# Recognizing a strand surface on ATP synthase subunit epsilon

A protein surface that mixes hydrocarbon with charge poses a double problem: a binder must cover the nonpolar groups while compensating any charged ones it deprives of water. The target here, ATP synthase F1 subunit epsilon from an unclassified Spiroplasma, presents such a mixture across its strands and adjoining loops. The binder is a nanobody, and both chains are numbered sequentially. All structures are modeled, so every effect on binding is a prediction rather than a measurement.

Target sequence: MSIKLKIITPLEIFFDDDVEIVTVKTTEGYIGILEQHIPIVANLEIAQMFVKQHKKTYKLLISSGILYSTKKEVKILTDYIEYDDKAKDHLLQLAKDRHTKMTNF

Starting nanobody: QVQLVESGGGLVQAGGSLRLSCAASGSTSSILLMGWYRQAPGKERELVAAIIIGSGRTYYADSVKGRFTISRDNAKNTVYLQMNSLKPEDTAVYYCAAVLEEDFEFYWGQGTQVTVSS

Predicted complex (target, then binder):
């Protein structure tokens, strides 16, 4: 009852482990991805993202990115991500700032 | 598998310029991202600049913005780092890396030394 989640930024591999569900905001709305999910490719919006692991849900702040999924694996490329445990509004502004810089250079 | 070969490093005086090159060979059709990373003695490796191969979208560390430019040759799997207005703080080993679509793993070159004297 798990799917592999791998999240990278241009800097590093941020996350690489098995999870129960990944909830992300796409341009079409929030979706939850579980094992055996049909393969998709989606653009992610700057938003909170949720990961359920070991029956606990973690909140993350992610900038925009691209999601690739198969039945076994979810892979995400984004320019900014971190766990959202304290300074949510400040961190969201930083993610928006990085997104703007990455769209024009 | 992909192989990365860096070139162009060397010794330069502060205020000078260098151009680094990184040529990719092997399974190059699956490269999502190529980039330049650097590691100074006693420090962690840090991002310098990266480019998404499909879209051409670029990313820069704040410390090099306006001074360094990443680019690629459209006909080849080669990326360049043009480094202008070099400072002693830019002294490091510069590594090329690529990320492949199939595994999202970073593949690294051997590195090239850049030394900026004052």
């Amino acid at each position: 009852m798990s799917i592999k989640l791998k999240i990278i930024t241009p800097l590093e591999i941020f996350f690489d482990d098995d999870v129960e569900i990944v909830t992300v905001k796409t341009t079409e709305g929030y979706i939850g991805i579980l094992e055996q999910h049909i393969p998709i490719v989606a653009n992610l919006e700057i938003a909170q993202m949720f990961v359920k692991q070991h029956k606990k849900t973690y909140k993350l702040l992610i900038s925009s990115g691209i999601l690739y999924s198969t039945k076994k694996e979810v892979k995400i490329l984004t320019d900014y991500i971190e766990y959202d445990d304290k300074a949510k509004d400040h961190l969201l502004q930083l993610a928006k700032d990085r997104h703007t810089k990455m769209t024009n250079f | 598998q992909v192989q990365l070969v860096e070139s162009g490093g060397g010794l330069v005086q502060a205020g000078g310029s260098l151009r680094l090159s990184c040529a990719a060979s092997g399974s190059t059709s699956s490269i999502l991202l190529m980039g330049w990373y650097r590691q100074a003695p006693g420090k962690e490796r840090e991002l310098v600049a990266a480019i998404i191969i499909g879209s051409g979208r670029t990313y820069y560390a704040d410390s090099v913005k306006g001074r360094f430019t990443i680019s690629r040759d459209n006909a080849k799997n080669t990326v360049y780092l043009q480094m202008n207005s070099l400072k002693p703080e830019d002294t490091a080993v510069y590594y090329c890396a690529a990320v492949l679509e199939e595994d999202f793993e970073f593949y690294w070159g051997q590195g090239t030394q850049v030394t900026v004297s004052s």

At the start, binder L33, Y37, L47 and Y59 gather around target P10, while the binder's CDR3 loop lies against the strands, its backbone hydrogen bonding to target K6 and K75. Each trial modifies the parent, the best design so far.

## Trial 1: Y to D at position 59, F to Y at position 106

Binding with this pair is predicted to worsen sharply. In the parent, Y59 of CDR2 rests against target P10 and D79, and F106 of CDR3 covers target P10, E12 and I13. The variant has no reliable pose. Repulsion between the new aspartate and target D79 is plausible, but neither substitution is isolated.

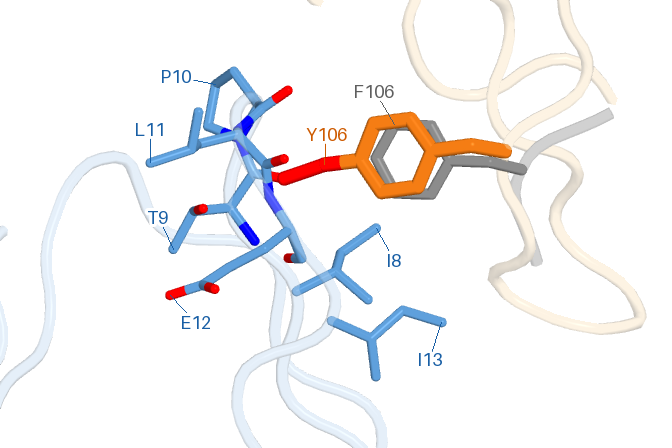
F to Y at position 106 beside target P10, E12 and I13, with the old side chain gray, the new one orange and the target blue. Here and below, any dashes link polar atoms that lie close in one sampled model; the text goes by what most predictions agree on, which may be fewer bonds.

## Trial 2: L to F at position 33

This change greatly hurts predicted binding. Binder L33, in CDR1, touches target P10, and with phenylalanine the complex cannot be placed confidently. The space beside the proline may be too tight for an aromatic ring.

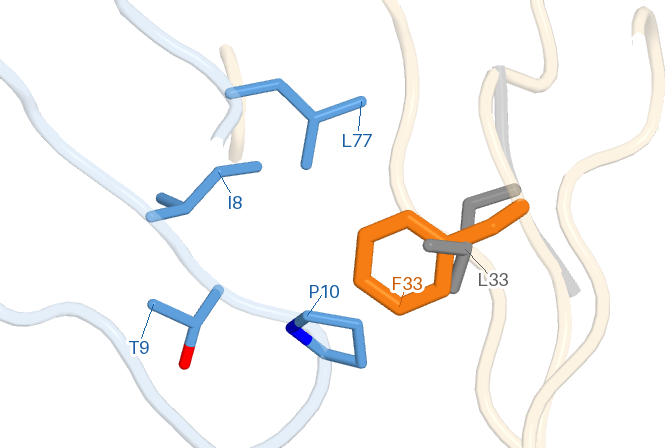
L to F at position 33, near target I8, P10 and L77.

## Trial 3: L to S at position 33, Y to F at position 59

The variant's computed affinity is far lower than the parent's. Both original side chains meet target P10, and no dependable arrangement survives their replacement. Serine offers less nonpolar surface and phenylalanine lacks tyrosine's hydroxyl; either loss could matter.

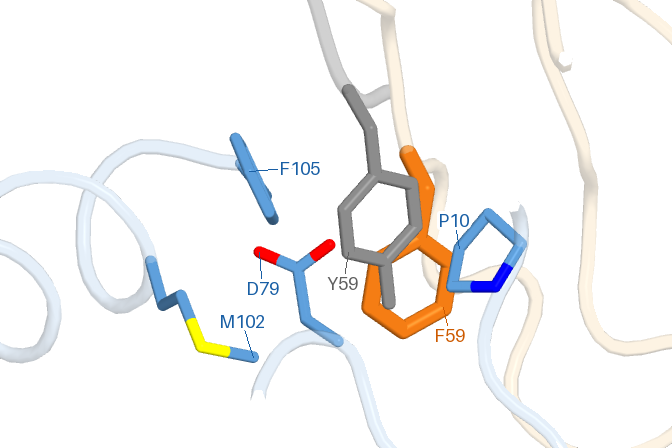
Y to F at position 59, near target P10 and D79.

## Trial 4: L to F at position 32, V to D at position 99

With these substitutions, the nanobody is expected to bind far more loosely. Binder L32 in CDR1 only grazes target Y68, while V99 in CDR3 sits against target I8. Burying a carboxylate there would probably be costly, although the variant's geometry is uncertain.

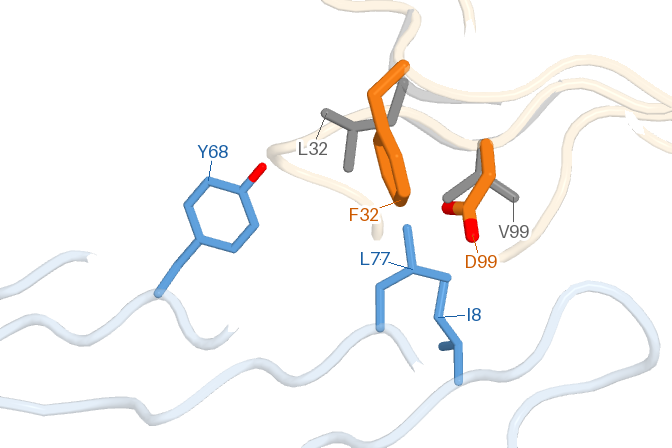
L to F at position 32 and V to D at position 99, overlaid on the parent's pose near target I8, Y68 and L77.

## Trial 5: L to F at position 32

Predicted binding with this substitution alone also worsens greatly, leaving no trustworthy pose. The previous loss therefore cannot be assigned to binder D99. The leucine's slight contact with target Y68 does not explain such sensitivity.

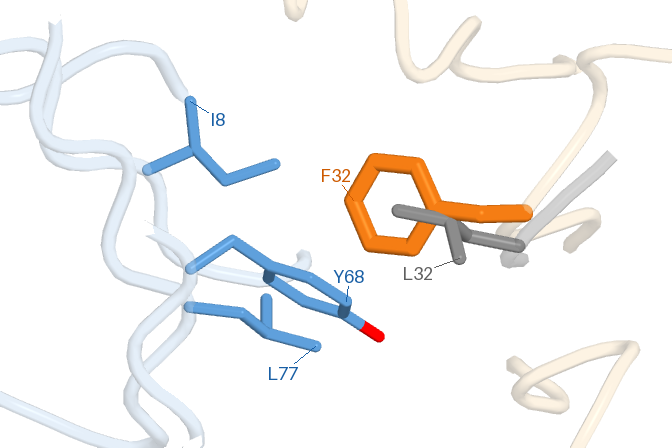
L to F at position 32, near target I8, Y68 and L77.

## Trial 6: D to V at position 103, F to D at position 104

This CDR3 change severely hurts modeled binding. Binder D103 hydrogen bonds to target K6 through backbone, while F104 nestles among target K6, I8, Y68, K75, I76 and L77. The new contacts cannot be established, but aspartate seems poorly suited to replace a ring amid so much hydrocarbon.

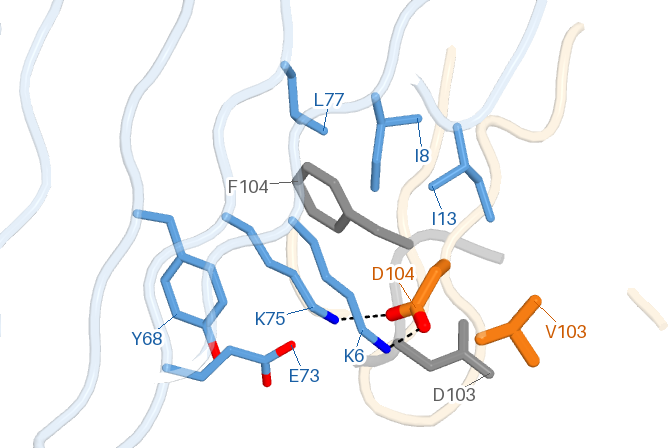
D to V at position 103 and F to D at position 104, near target K6, I8, Y68 and L77.

## Trial 7: E to K at position 102

Predicted affinity is higher, and this variant becomes the parent. The CDR3 residue keeps its backbone hydrogen bond to target K75 despite the charge reversal. Elsewhere, binder R57 approaches the like-charged target R98. These contacts do not explain the gain.

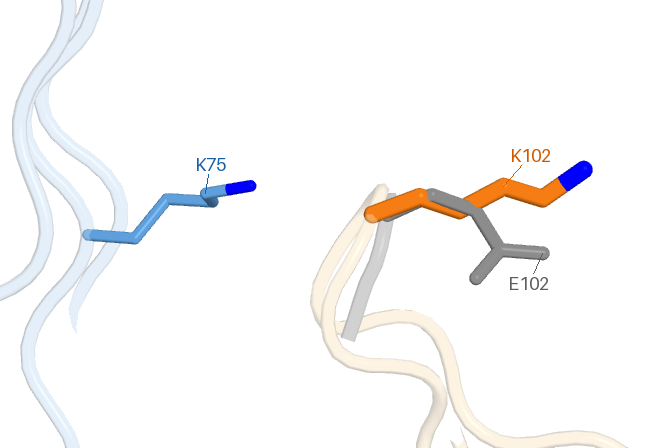
E to K at position 102, beside target K75.

## Trial 8: E to A at position 105

Once alanine is in place, the nanobody is predicted to bind much more loosely. Binder E105, in CDR3, forms a salt bridge with target K6, though it also lies near target D16. Alanine scarcely reaches the lysine, suggesting that the lost ion pair outweighs any relief from repulsion. Binder Y37 and L47 gain packing against target P10, while binder L32 leaves target L77.

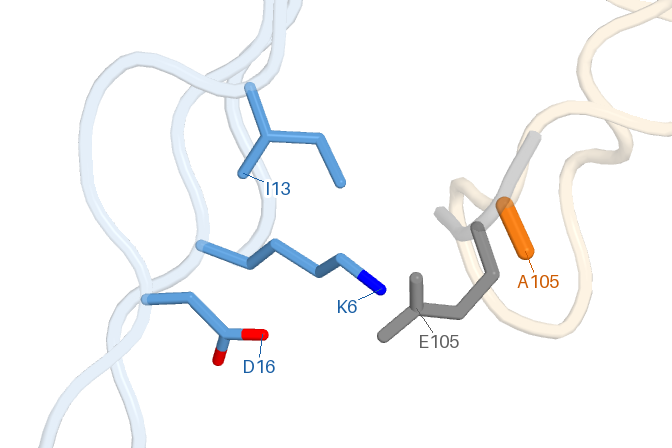
E to A at position 105, near target K6, I13 and D16.

## Trial 9: E to W at position 105

Computed binding with tryptophan worsens markedly, and the pose becomes uncertain. A large neutral ring apparently cannot stand in for the carboxylate that pairs with target K6.

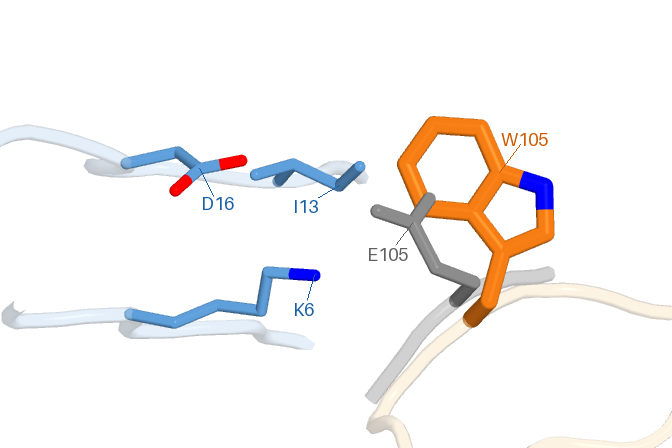
E to W at position 105, near target K6, I13 and D16.

## Trial 10: L to A at position 33, M to V at position 34

This CDR1 change badly hurts predicted binding and yields no reliable complex. Binder L33 meets target P10, whereas M34 has no persistent target contact. Alanine may leave the proline poorly covered, though valine could also disturb the loop's support.

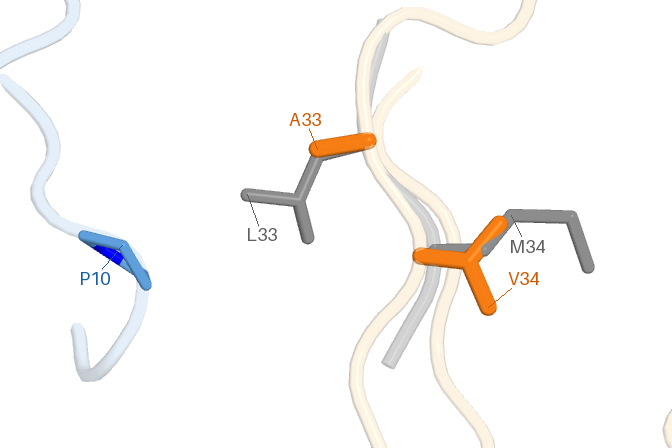
L to A at position 33 and M to V at position 34, overlaid on the parent's pose near target P10.

## Trial 11: F to L at position 104

Modeled affinity is far lower, with no convincing placement of the binder. Leucine remains hydrophobic, but probably lacks the reach and flat face with which binder F104 spans target I8, Y68, L77 and their neighbors.

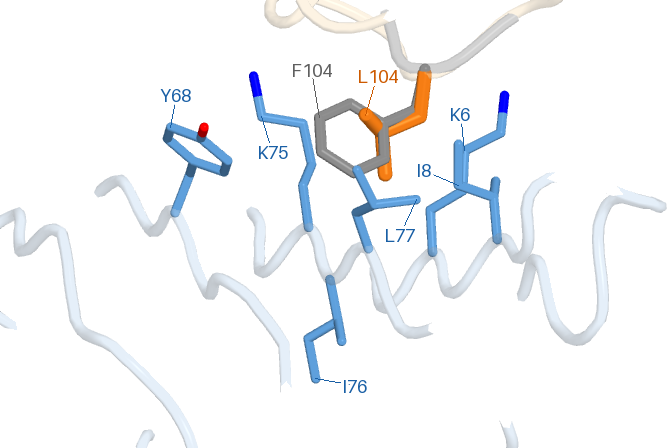
F to L at position 104, among target K6, I8, Y68, K75, I76 and L77.

## Trial 12: E to L at position 101, E to D at position 105

With both CDR3 substitutions, the nanobody is predicted to bind more tightly and becomes the parent. Binder L101 preserves the glutamate's packing against target Y68 and backbone hydrogen bond to target K75. The shorter D105 keeps the salt bridge to target K6 without lying close to target D16.

Binder Y59 also gains a hydrogen bond to target D79 and F106 reaches target L11, while L32 loses target Y68. Reduced repulsion and a less polar neighbor for the target's tyrosine could both contribute.

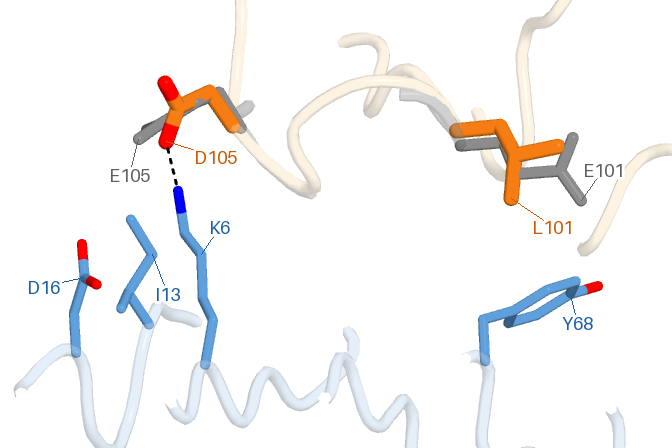
E to L at position 101 and E to D at position 105, near target K6, D16 and Y68.

## Trial 13: I to K at position 52, I to V at position 53, K to E at position 102, D to E at position 103

Predicted binding with this set improves, and all four substitutions pass into the parent. In CDR2, K52 retains isoleucine's contact with target L77 and adds a salt bridge to target D79. Lysine's hydrocarbon stem and charged tip suit these neighbors, though its contribution is not isolated. Binder position 53 makes no steady contact before or after.

Binder position 102 returns to glutamate, still bonded through backbone to target K75. E103 only brushes target K6, whose backbone hydrogen bond passes to binder F104. Target Y68 exchanges binder F104 for L32, and binder F106 loses target P10 and L11.

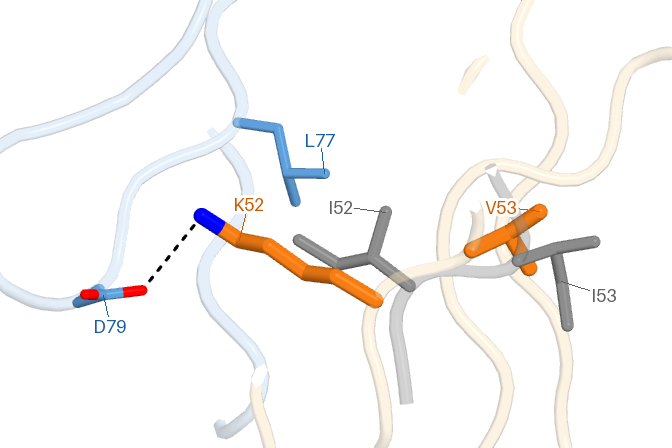
I to K at position 52 and I to V at position 53, with target L77 and D79.

## Trial 14: F to L at position 106

This change greatly hurts computed binding. Binder F106 now lies across target I8, E12 and I13, and the leucine variant lacks a dependable pose. The broader ring probably covers this strand surface better.

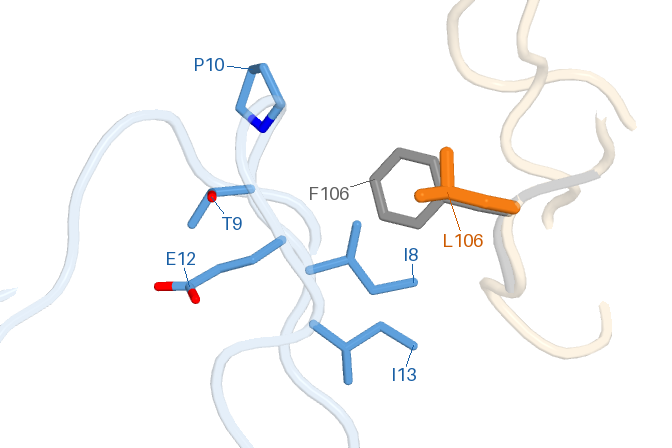
F to L at position 106, overlaid on the parent's pose near target I8, E12 and I13.

## Trial 15: L to W at position 32, A to Y at position 50, Y to H at position 59, F to K at position 106

Expected affinity is far lower, and the new contacts are unresolved. In the parent, L32 meets target Y68 and L77, A50 in CDR2 grazes target P10, Y59 engages target P10 and D79, and F106 covers target I8, E12 and I13. Crowding at the first two positions and lost packing at the others are possible causes that cannot be separated.

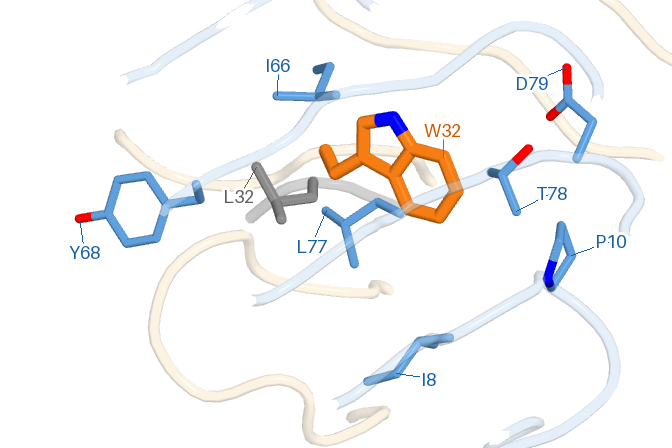
L to W at position 32, near target I8, Y68 and L77.

## Trial 16: R to G at position 57, D to R at position 105

With this pair, the nanobody is predicted to bind far more loosely. Glycine removes the CDR2 salt bridge to target D79, while arginine abandons the one to target K6 and merely skims target I8. The binder shifts, its L32 and K52 losing target L77 and its Y59 losing target P10. The ion pairs may help hold that packing in register.

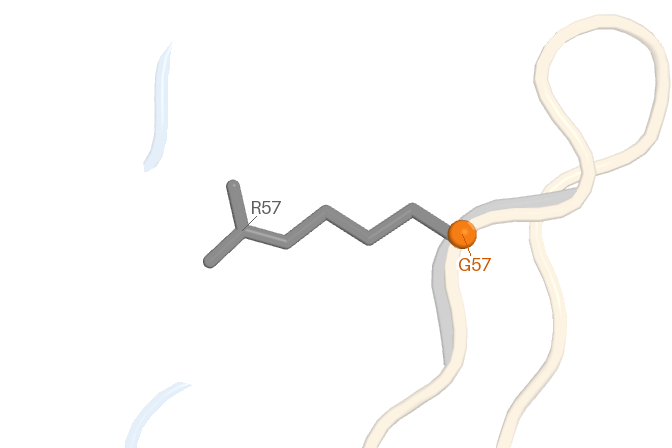
R to G at position 57, with the parent overlaid on the new pose and no target residue close enough to draw.

## Trial 17: R to S at position 57, Y to H at position 59, L to Y at position 101, F to T at position 106

Modeled binding with this set worsens steeply, and no credible pose emerges. The parent uses R57 and Y59 to engage target D79, L101 to meet target Y68, and F106 to cover target I8, E12 and I13. Losing charge and aromatic surface together is probably costly, but no single substitution can be blamed.

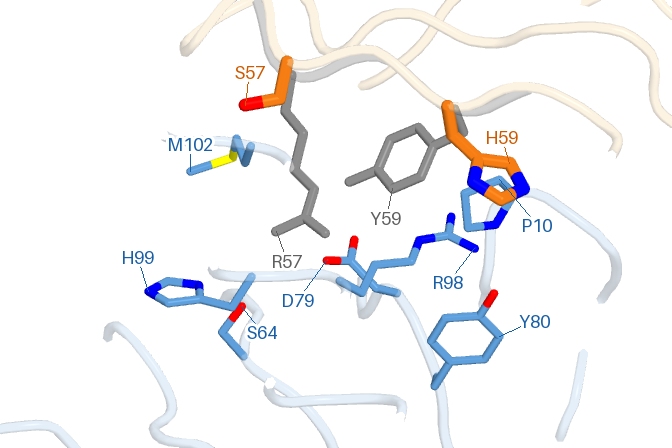
R to S at position 57 and Y to H at position 59, overlaid on the parent's pose near target P10, D79 and R98.

## The resulting design

The best design comes from trial 13, and its predicted binding is far better than that of the starting nanobody. It carries the new residues K52, V53, L101, E103 and D105.

Final nanobody: QVQLVESGGGLVQAGGSLRLSCAASGSTSSILLMGWYRQAPGKERELVAAIKVGSGRTYYADSVKGRFTISRDNAKNTVYLQMNSLKPEDTAVYYCAAVLLEEFDFYWGQGTQVTVSS

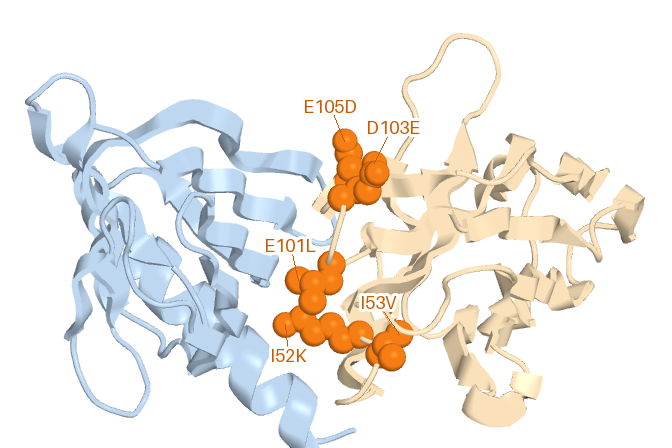
The final complex, with the target pale blue, the binder pale orange and side chains that differ from the start as orange spheres.

## What this target wants

The predictions favor a closely fitted nonpolar center. Binder F104 and F106 cover the strands around target I8, and leucine replaces neither. Leucine is favored at binder position 32, against target Y68 and L77, and at position 33, which joins binder Y37, L47 and Y59 around target P10.

At the rim, they favor complementary charges: an acid at binder position 105 for target K6, and binder K52 and R57 for target D79, although the evidence for these two bases comes from combined substitutions. Binder positions 101 and 102 hold target K75 through backbone hydrogen bonds and accept quite different side chains.

The changes to avoid, by these predictions, are aromatic bulk at binder positions 32 and 33, smaller side chains at 104 and 106, and loss of the negative charge at 105.